Side-chain swaps in a minibinder against a Chloroflexota response regulatory domain

The target is a response regulatory domain-containing protein from Chloroflexota.

Target sequence: MTKHILVVDDKNELLHLMRRVLEDEEYQVSILQHGRETLARVKRDLPDLLILDLRLGDVSGQEILKQLRADPLTREVPVIVYTAAVLEAEQVSKLVAEQPGYYQGVHVVQKPFELTNLLALVQQVLNEPAH

Starting binder sequence: SESPEELRRRRAERVLRMTIEFLAIEDVFNAIEREGGEGYFTLEEQRAIRRALDDLRPILFAAKRRNGLN

The two are predicted to dock like this:
Amino acid sequence: MTKHILVVDDKNELLHLMRRVLEDEEYQVSILQHGRETLARVKRDLPDLLILDLRLGDVSGQEILKQLRADPLTREVPVIVYTAAVLEAEQVSKLVAEQPGYYQGVHVVQKPFELTNLLALVQQVLNEPAH
Amino acid sequence: SESPEELRRRRAERVLRMTIEFLAIEDVFNAIEREGGEGYFTLEEQRAIRRALDDLRPILFAAKRRNGLN
């Protein structure tokens, strides 16, 4: 079964390039530029992985993450936070460290990050057993 | 050895990778500028970095288009 990845970032060029890279790795990929639509989109599609930027222009990615974990339908969806927002990334890392069960499956990656290493993390997260 | 098609694919992948990583670096510098870049770089250095990013961007995007990565 082909794994489905949703990528959320307000930078349109990055979305299309990430889609191409991930599709070359044989994943099914959806992209979303408007952050406020993320929760509804995740509930509708239930992707196997969400790649989420924290600075989305229209909404806080940290708030989206909190909403995803509060909803029983979406709380198990793995999330890779991929962001240049250093302070926000540190806040999310602290949340995960303080409540590792509640934020299970959340991984934080700060830009810039080597693409080869990001793809390896994607593969690792998609092959982690469910709890 | 590598076929002409395999060579074209490999070259396109390198351009794609370089462009994605460039956009990530640009995004970091944009964040630094918003946060007050003088803690990271002098004003002269910030201007030089911005100029370098602005110069590189069209070159990368032209290469991206030539390699079918629209």
């Amino acid at each position: 079964m082909t794994k489905h990845i949703l990528v959320v970032d307000d930078k349109n060029e990055l979305l299309h390039l990430m889609r191409r890279v991930l599709e070359d790795e044989e994943y099914q990929v959806s992209i979303l530029q408007h952050g406020r639509e993320t929760l509804a989109r995740v509930k509708r599609d239930l992707p196997d992985l969400l790649i989420l930027d924290l600075r989305l222009g229209d909404v806080s990615g940290q708030e989206i993450l909190k909403q995803l974990r509060a909803d029983p339908l979406t709380r198990e969806v793995p999330v890779i936070v991929y962001t240049a927002a250093v302070l926000e990334a540190e806040q999310v890392s602290k949340l995960v460290a303080e409540q590792p069960g509640y934020y299970q499956g959340v991984h934080v990656v700060q830009k810039p990050f080597e693409l080869t290493n990001l793809l390896a993390l994607v593969q690792q997260v998609l092959n982690e057993p469910a709890h | 050895s590598e076929s002409p098609e395999e060579l074209r694919r490999r070259r396109a992948e390198r351009v794609l990778r370089m462009t994605i990583e460039f956009l990530a670096i640009e995004d970091v510098f944009n964040a630094i500028e918003r946060e007050g870049g003088e803690g990271y770089f002098t004003l002269e250095e910030q201007r030089a970095i911005r100029r370098a990013l602005d110069d590189l961007r069209p070159i990368l995007f032209a290469a991206k288009r030539r390699n079918g990565l629209n």

All structures and binding effects described here are computed, and experiments would be needed to confirm them.

Trial 1 applies D27Y/L69Q to the binder's first helix and terminal loop. Neither Asp27 nor Leu69 has assignable contacts, because the starting design cannot be placed reliably on the target. The pair is predicted to impair binding. The variant's placement is also uncertain, so contacts offer no explanation, and the starting design remains the baseline, the best design so far.

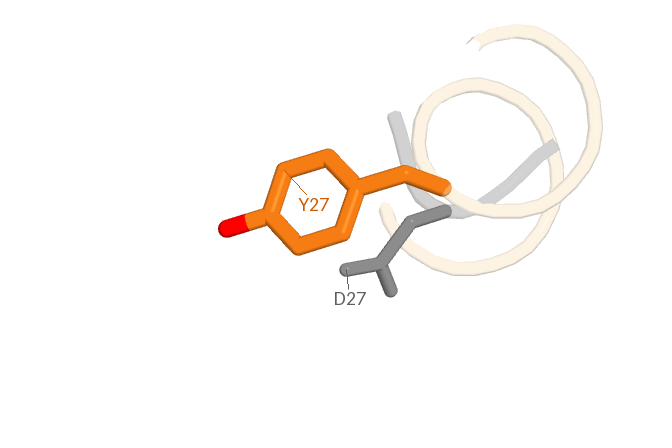
D27Y, with the old binder laid onto the new pose, the old side chain gray and the new one orange; target residues, blue in close-ups, are too distant to be drawn. The close-ups each come from a single predicted structure, whose polar contacts are dashed; some don't hold up in repeat predictions, and the text doesn't count them.

Trial 2 makes the swap I20L in the binder's first helix, where Ile20 likewise has no defined partners. Predicted binding is essentially unchanged. The binding mode stays unresolved, and the baseline keeps Ile20.

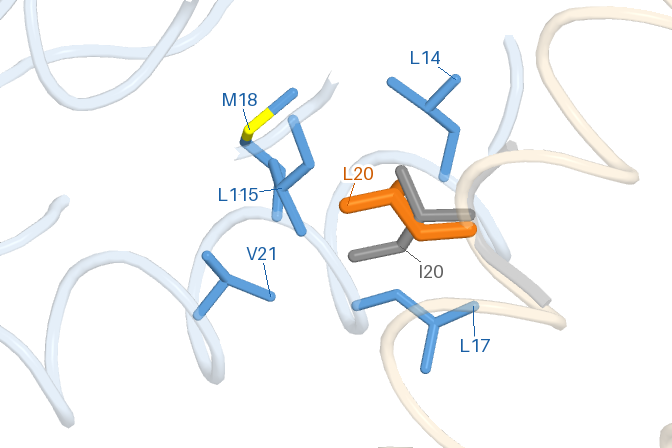
I20L beside target Leu14, Leu17, Met18, Val21 and Leu115.

Trial 3 introduces A24L one turn further along, at an alanine with no assignable contacts. This swap is predicted to improve binding and is carried forward. The binder now adopts a defined pose, with its Leu24 against target Leu14, Lys111, Pro112 and Phe113. The larger hydrophobic side chain probably anchors the helix in a patch that alanine is too short to fill.

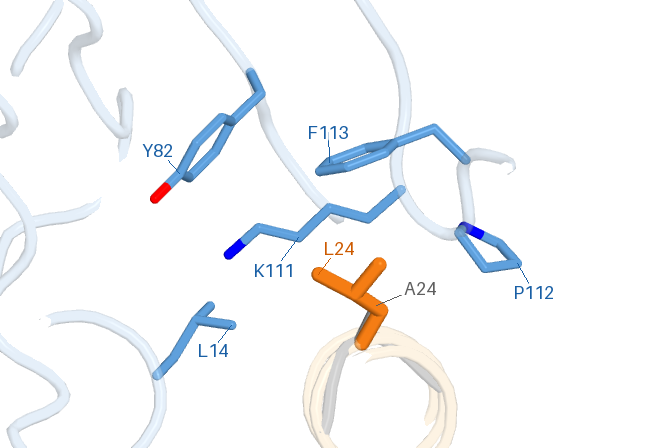
A24L among target Leu14, Tyr82, Lys111, Pro112 and Phe113.

Trial 4 tests D27L. In the new baseline, binder Asp27 lies against target Lys11 and Lys111 and forms a salt bridge with the latter, while sitting near the target's similarly charged Asp53. The swap is predicted to diminish binding sharply and is discarded. The binder no longer has a reliable placement, suggesting that pairing with lysine outweighs any repulsion between the aspartates.

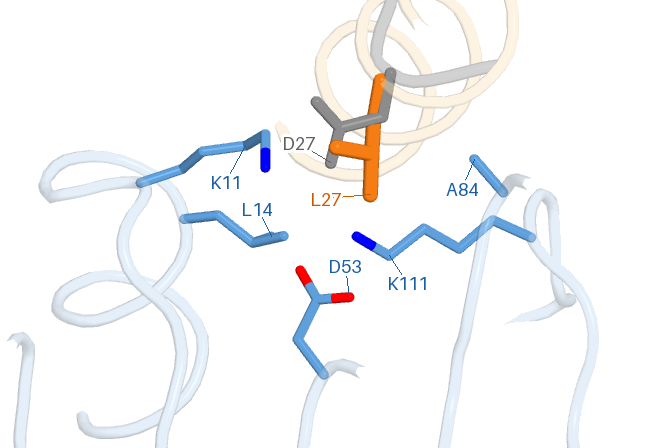
D27L laid onto the earlier pose, with target Lys11, Asp53 and Lys111.

Trial 5 changes both binder helices with L16F/R57K. Binder Leu16 rests on target Leu17 and Val21, and binder Arg57 forms a salt bridge with target Glu13. Together the swaps are predicted to impair binding severely, and neither is kept. The pose again becomes uncertain. The ring may crowd the target helix, or lysine may reach the glutamate less well, but the two effects cannot be separated.

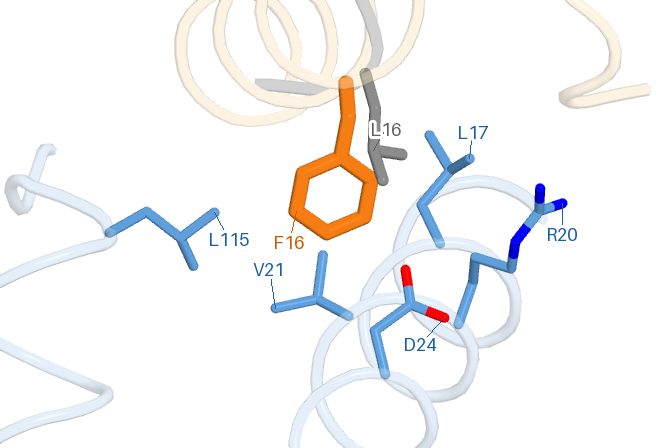
L16F laid onto the earlier pose, near target Leu17, Arg20 and Val21.

Trial 6 makes the swaps L24I/L69I. Binder Leu24 contacts target Leu14, Lys111, Pro112 and Phe113, while binder Leu69 only grazes target Leu17 and Arg20. The pair is predicted to boost binding and enters the baseline. Binder Ile24 keeps all its partners except target Leu14, and Ile69 remains peripheral. Elsewhere, binder Leu16 gains contact with target Arg20, binder Ile20 meets target Leu115, and binder Glu21 hydrogen-bonds to that leucine's backbone, although binder Val28 leaves target Ala84. The helix may settle more favorably, but neither swap can be credited alone.

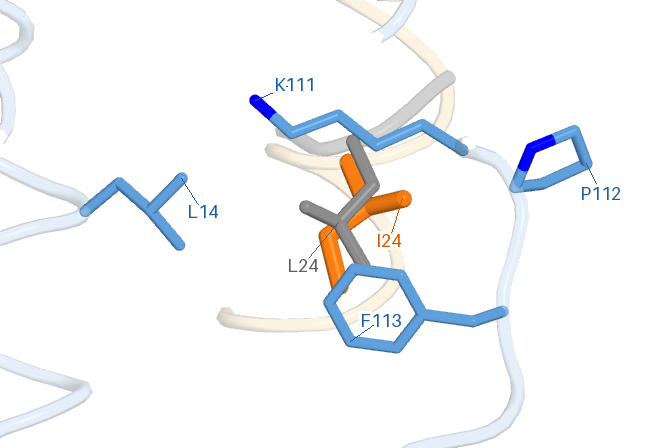
L24I beside target Leu14, Lys111, Pro112 and Phe113.

Trial 7 repeats D27L on this baseline, where binder Asp27 forms salt bridges with both Lys11 and Lys111 of the target and is still near target Asp53. The swap is predicted to impair binding greatly, so the aspartate stays. No dependable pose remains, plausibly because leucine leaves the lysines without their negative partner on the binder.

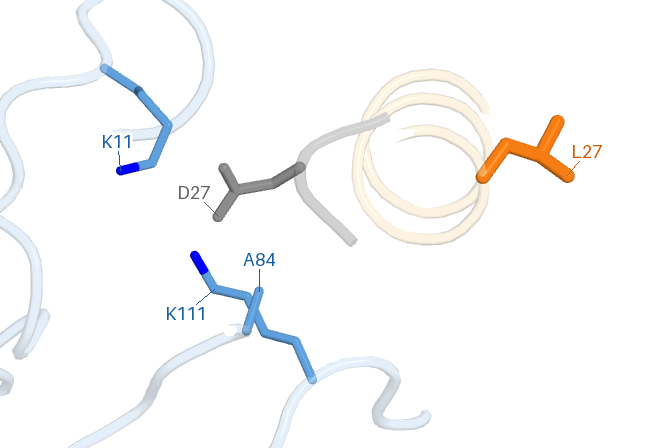
D27L laid onto the earlier pose, with target Lys11, Ala84 and Lys111.

Trial 8 reverses a charge with E13R, early in the binder's first helix, where Glu13 has no consistent target contact. The reversal is predicted to improve binding and is retained. Binder Arg13 just reaches target Asp24. Because that contact is light, the benefit probably comes from placing positive rather than negative charge near the target's acidic Asp24 and Glu25.

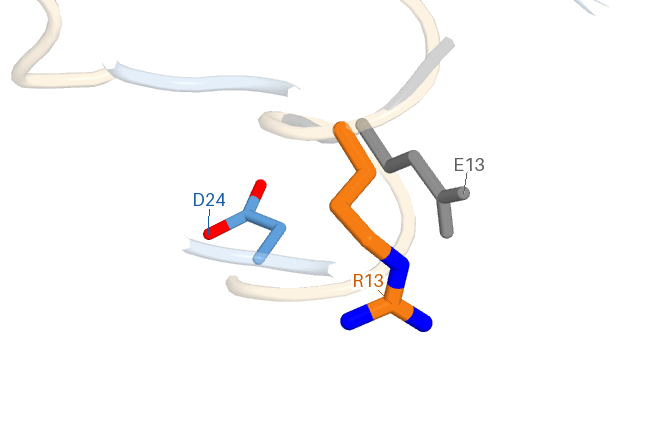
E13R with target Asp24.

Trial 9 applies V28D to a first-helix valine that sits against target Lys111 and Pro112. This change is predicted to diminish binding strongly, and the baseline keeps Val28. The variant cannot be positioned with confidence. Despite the nearby lysine, the site seems to call for nonpolar packing, and drawing a carboxylate out of water there is likely costly.

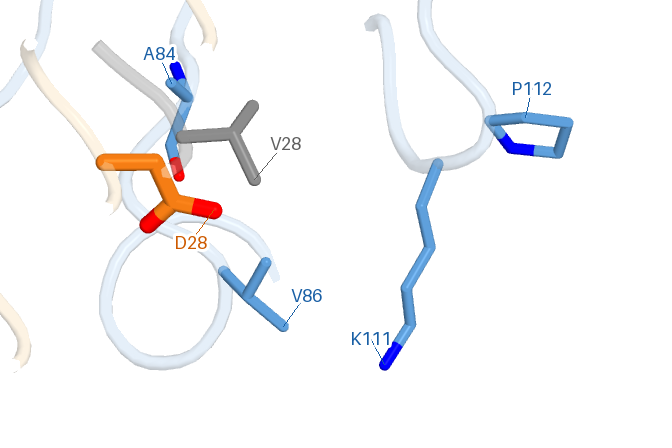
V28D near target Ala84, Val86, Lys111 and Pro112.

Trial 10 tests I24F/R34M. Binder Ile24 covers target Lys111, Pro112 and Phe113, and binder Arg34, late in the first helix, leans on target Arg55 despite their shared charge. The pair is predicted to impair binding and is dropped. Binder Phe24 adds target Leu14, and binder Ile20 and Val28 gain target Met18 and Ala84, respectively, but Met34 hardly reaches the target arginine. Added contacts evidently need not help. Either an awkward fit of the ring or lost packing at position 34 could be responsible.

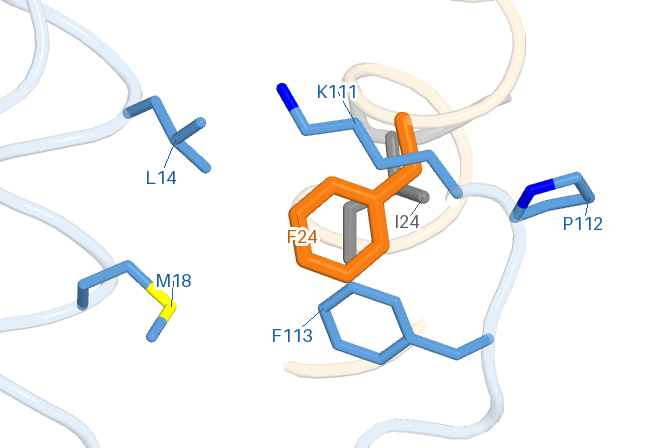
I24F among target Leu14, Met18, Lys111, Pro112 and Phe113.

Trial 11 introduces L16I, where binder Leu16 spans target Leu17, Arg20 and Val21. The isomer is predicted to diminish binding and is not adopted. Of those target partners, Ile16 retains only Arg20. Binder Arg57 also loses its salt bridge to target Glu13, though binder Ile20 gains target Met18. Branching closer to the backbone probably keeps isoleucine from covering the hydrophobic surface that leucine reaches.

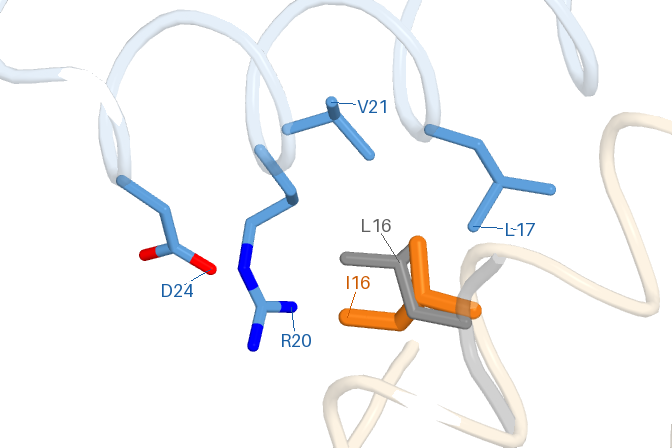
L16I beside target Leu17, Arg20, Val21 and Asp24.

Trial 12 places L23Y in the middle of the binder's first helix, where Leu23 nestles against target Glu13 and Leu14. Tyrosine is predicted to impair binding severely, leaving the baseline as it was. The ring contacts target Glu13 and Leu17 but not Leu14. On the binder's second helix, Arg57 and Phe61 lose target Glu13, and Lys64 loses target Leu17. The bulky side chain appears to displace that helix from its partners.

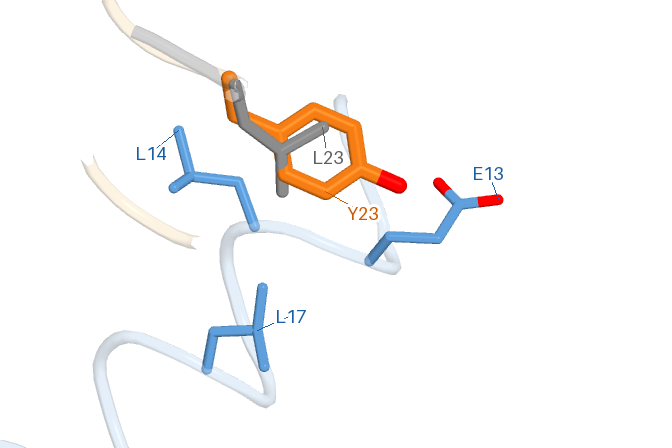
L23Y with target Glu13, Leu14 and Leu17.

Trial 13 alters the binder's terminal loop with G68Y/I69G. Gly68 brushes target Arg20, and Ile69 lightly touches target Leu17 and Arg20. These swaps are predicted to diminish binding and are set aside. Binder Tyr68 lies against target Arg20 and binder Ile20 gains target Met18, but Gly69 has no lasting contact. The contacts do not clearly explain the result, although moving the glycine may change the loop's preferred shape.

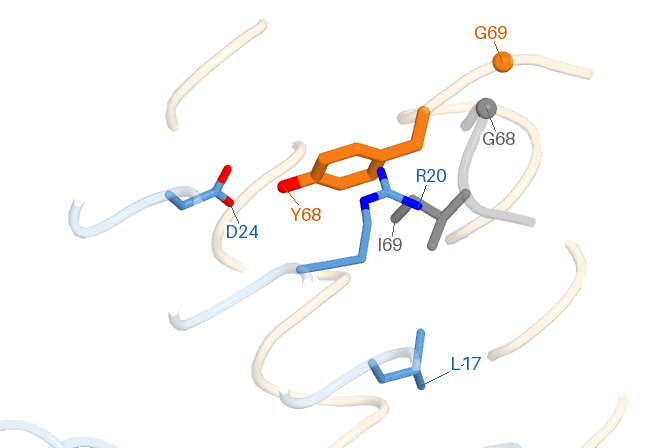
G68Y/I69G near target Leu17, Arg20 and Asp24.

Trial 14 applies I20V, shortening a binder side chain that contacts target Leu17, Val21 and Leu115. Valine is predicted to boost binding and joins the baseline. It keeps target Leu17 and Leu115 and gives up Val21, so the contacts alone do not account for the gain. A smaller residue may let the helix sit more comfortably, an effect that the equally large leucine of trial 2 would not offer over isoleucine.

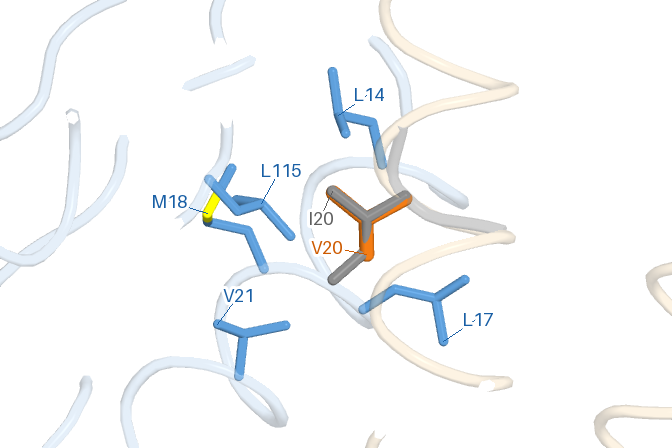
I20V among target Leu14, Leu17, Met18, Val21 and Leu115.

Trial 15 makes one swap in each helix, A31Q/K64L. Binder Ala31 touches target Ala84, and binder Lys64 rests on target Leu17. The combination is predicted to improve binding, and both swaps are carried forward. Binder Gln31 hydrogen-bonds to target Arg55 and lies over target Ala84 and Ala85, while binder Leu64 stays on target Leu17, now joined by binder Phe61. The new hydrogen bond and the more hydrophobic cover are both plausible contributors, but neither is tested separately.

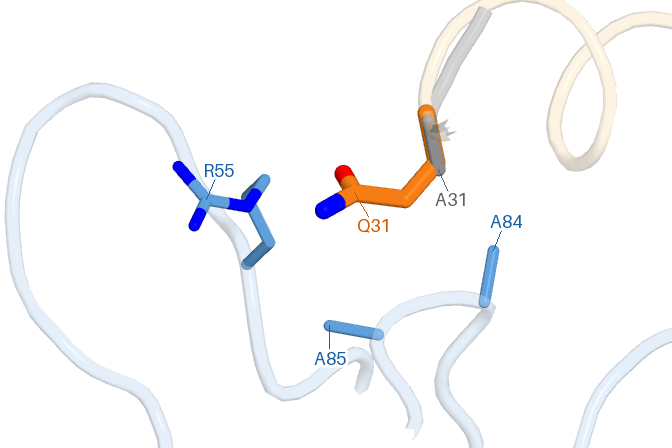
A31Q with target Arg55, Ala84 and Ala85.

Trial 16 tests E21F at a first-helix glutamate that contacts target Leu115 and hydrogen-bonds to its backbone. The swap is predicted to leave binding about the same, and the baseline keeps Glu21. Binder Phe21 loses those interactions and only skims target Phe113, while binder Ile25 gains contact with target Pro112. That added packing may offset the loss.

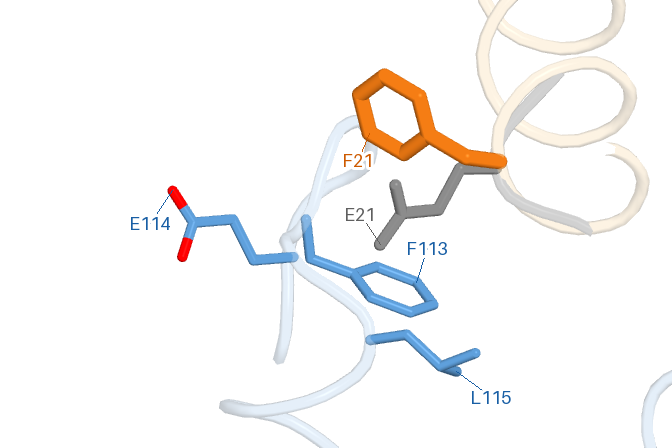
E21F beside target Phe113, Glu114 and Leu115.

Trial 17 introduces L23S, replacing the binder leucine seated on target Glu13 and Leu14. Serine is predicted to diminish binding greatly and is not kept. It makes only glancing contact with target Lys11, Leu14 and Leu17. Binder Leu16 and Leu64 lose target Leu17, and binder Ile24 loses target Phe113. Binder Glu26 gains a salt bridge to target Lys11 but approaches target Glu13, and binder Asp27 nears target Asp9. Together with the tyrosine result, this suggests that position 23 needs a medium-sized hydrophobic residue to seat the surrounding interface.

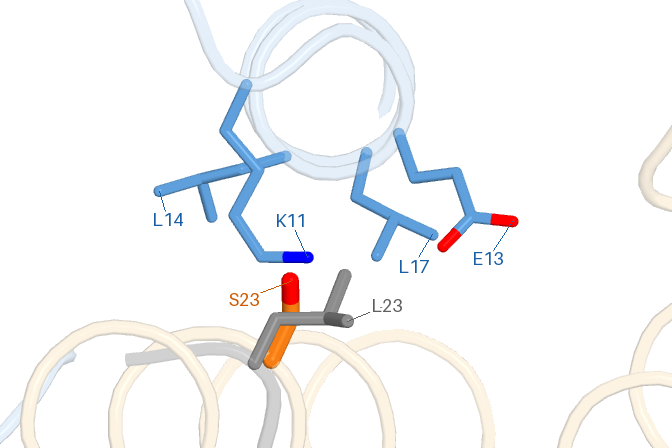
L23S near target Lys11, Glu13, Leu14 and Leu17.

Trial 18 applies I24L, where binder Ile24 contacts target Lys111, Pro112 and Phe113. Little change in binding is predicted, and the baseline retains isoleucine. Leucine keeps those partners and adds target Leu14. The isomers seem interchangeable here, a further reason not to credit the gain in trial 6 to L24I alone.

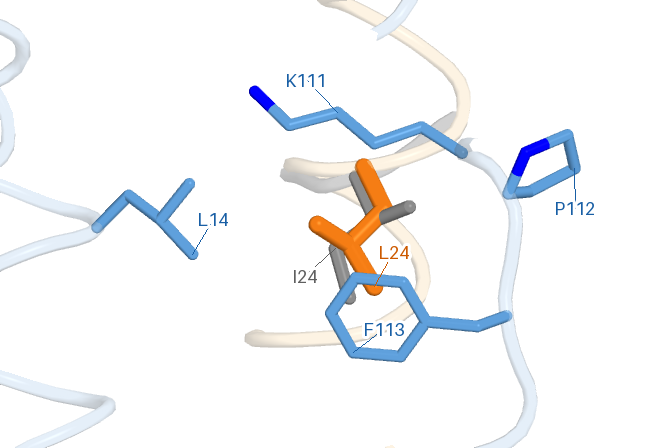
I24L with target Leu14, Lys111, Pro112 and Phe113.

The best design overall is the one from trial 15. Its differences from the start, E13R/I20V/A24I/A31Q/K64L/L69I, are together predicted to improve binding greatly, and its interface is modelled with confidence.

Final binder sequence: SESPEELRRRRARRVLRMTVEFLIIEDVFNQIEREGGEGYFTLEEQRAIRRALDDLRPILFAALRRNGIN

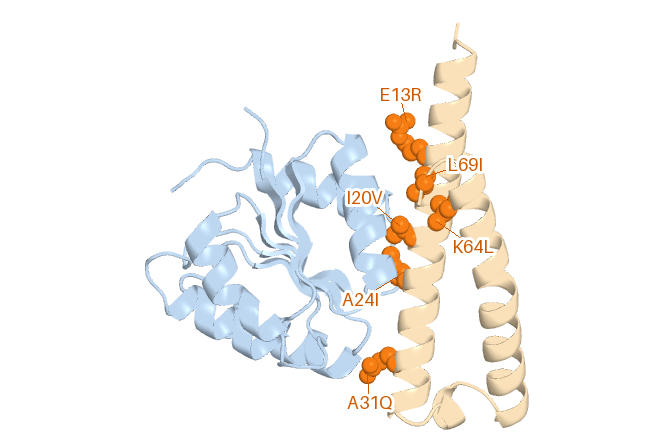
The whole final complex, with the target pale blue, the binder pale orange and the side chains that differ from the start as orange spheres.

The predictions favor a binder helix that lays closely sized aliphatic side chains across the target helix bearing Leu14, Leu17 and Val21 and the target loop from Lys111 to Leu115. On the binder, this means leucine at 16 and 23, valine at 20 and 28, and isoleucine or leucine at 24. The binder's second helix adds Phe61 and Leu64 over target Leu17, though their separate contributions are untested.

Around this core, the predictions favor complementary polar groups, above all binder Asp27 beside target Lys11 and Lys111. Binder Arg13 is also preferred, and forms a salt bridge with target Asp24 in the final model. That model further pairs binder Arg17, Arg57 and Gln31 with target Glu25, Glu13 and Arg55, respectively, while binder position 21 tolerates either glutamate or phenylalanine. The changes predicted to be most damaging on their own are replacing the binder's aspartate at 27 with leucine, putting aspartate at 28, and putting tyrosine or serine at 23. Isoleucine at 16 is also disfavored, and phenylalanine at 16 or 24 warrants caution, although each was tried only alongside another swap.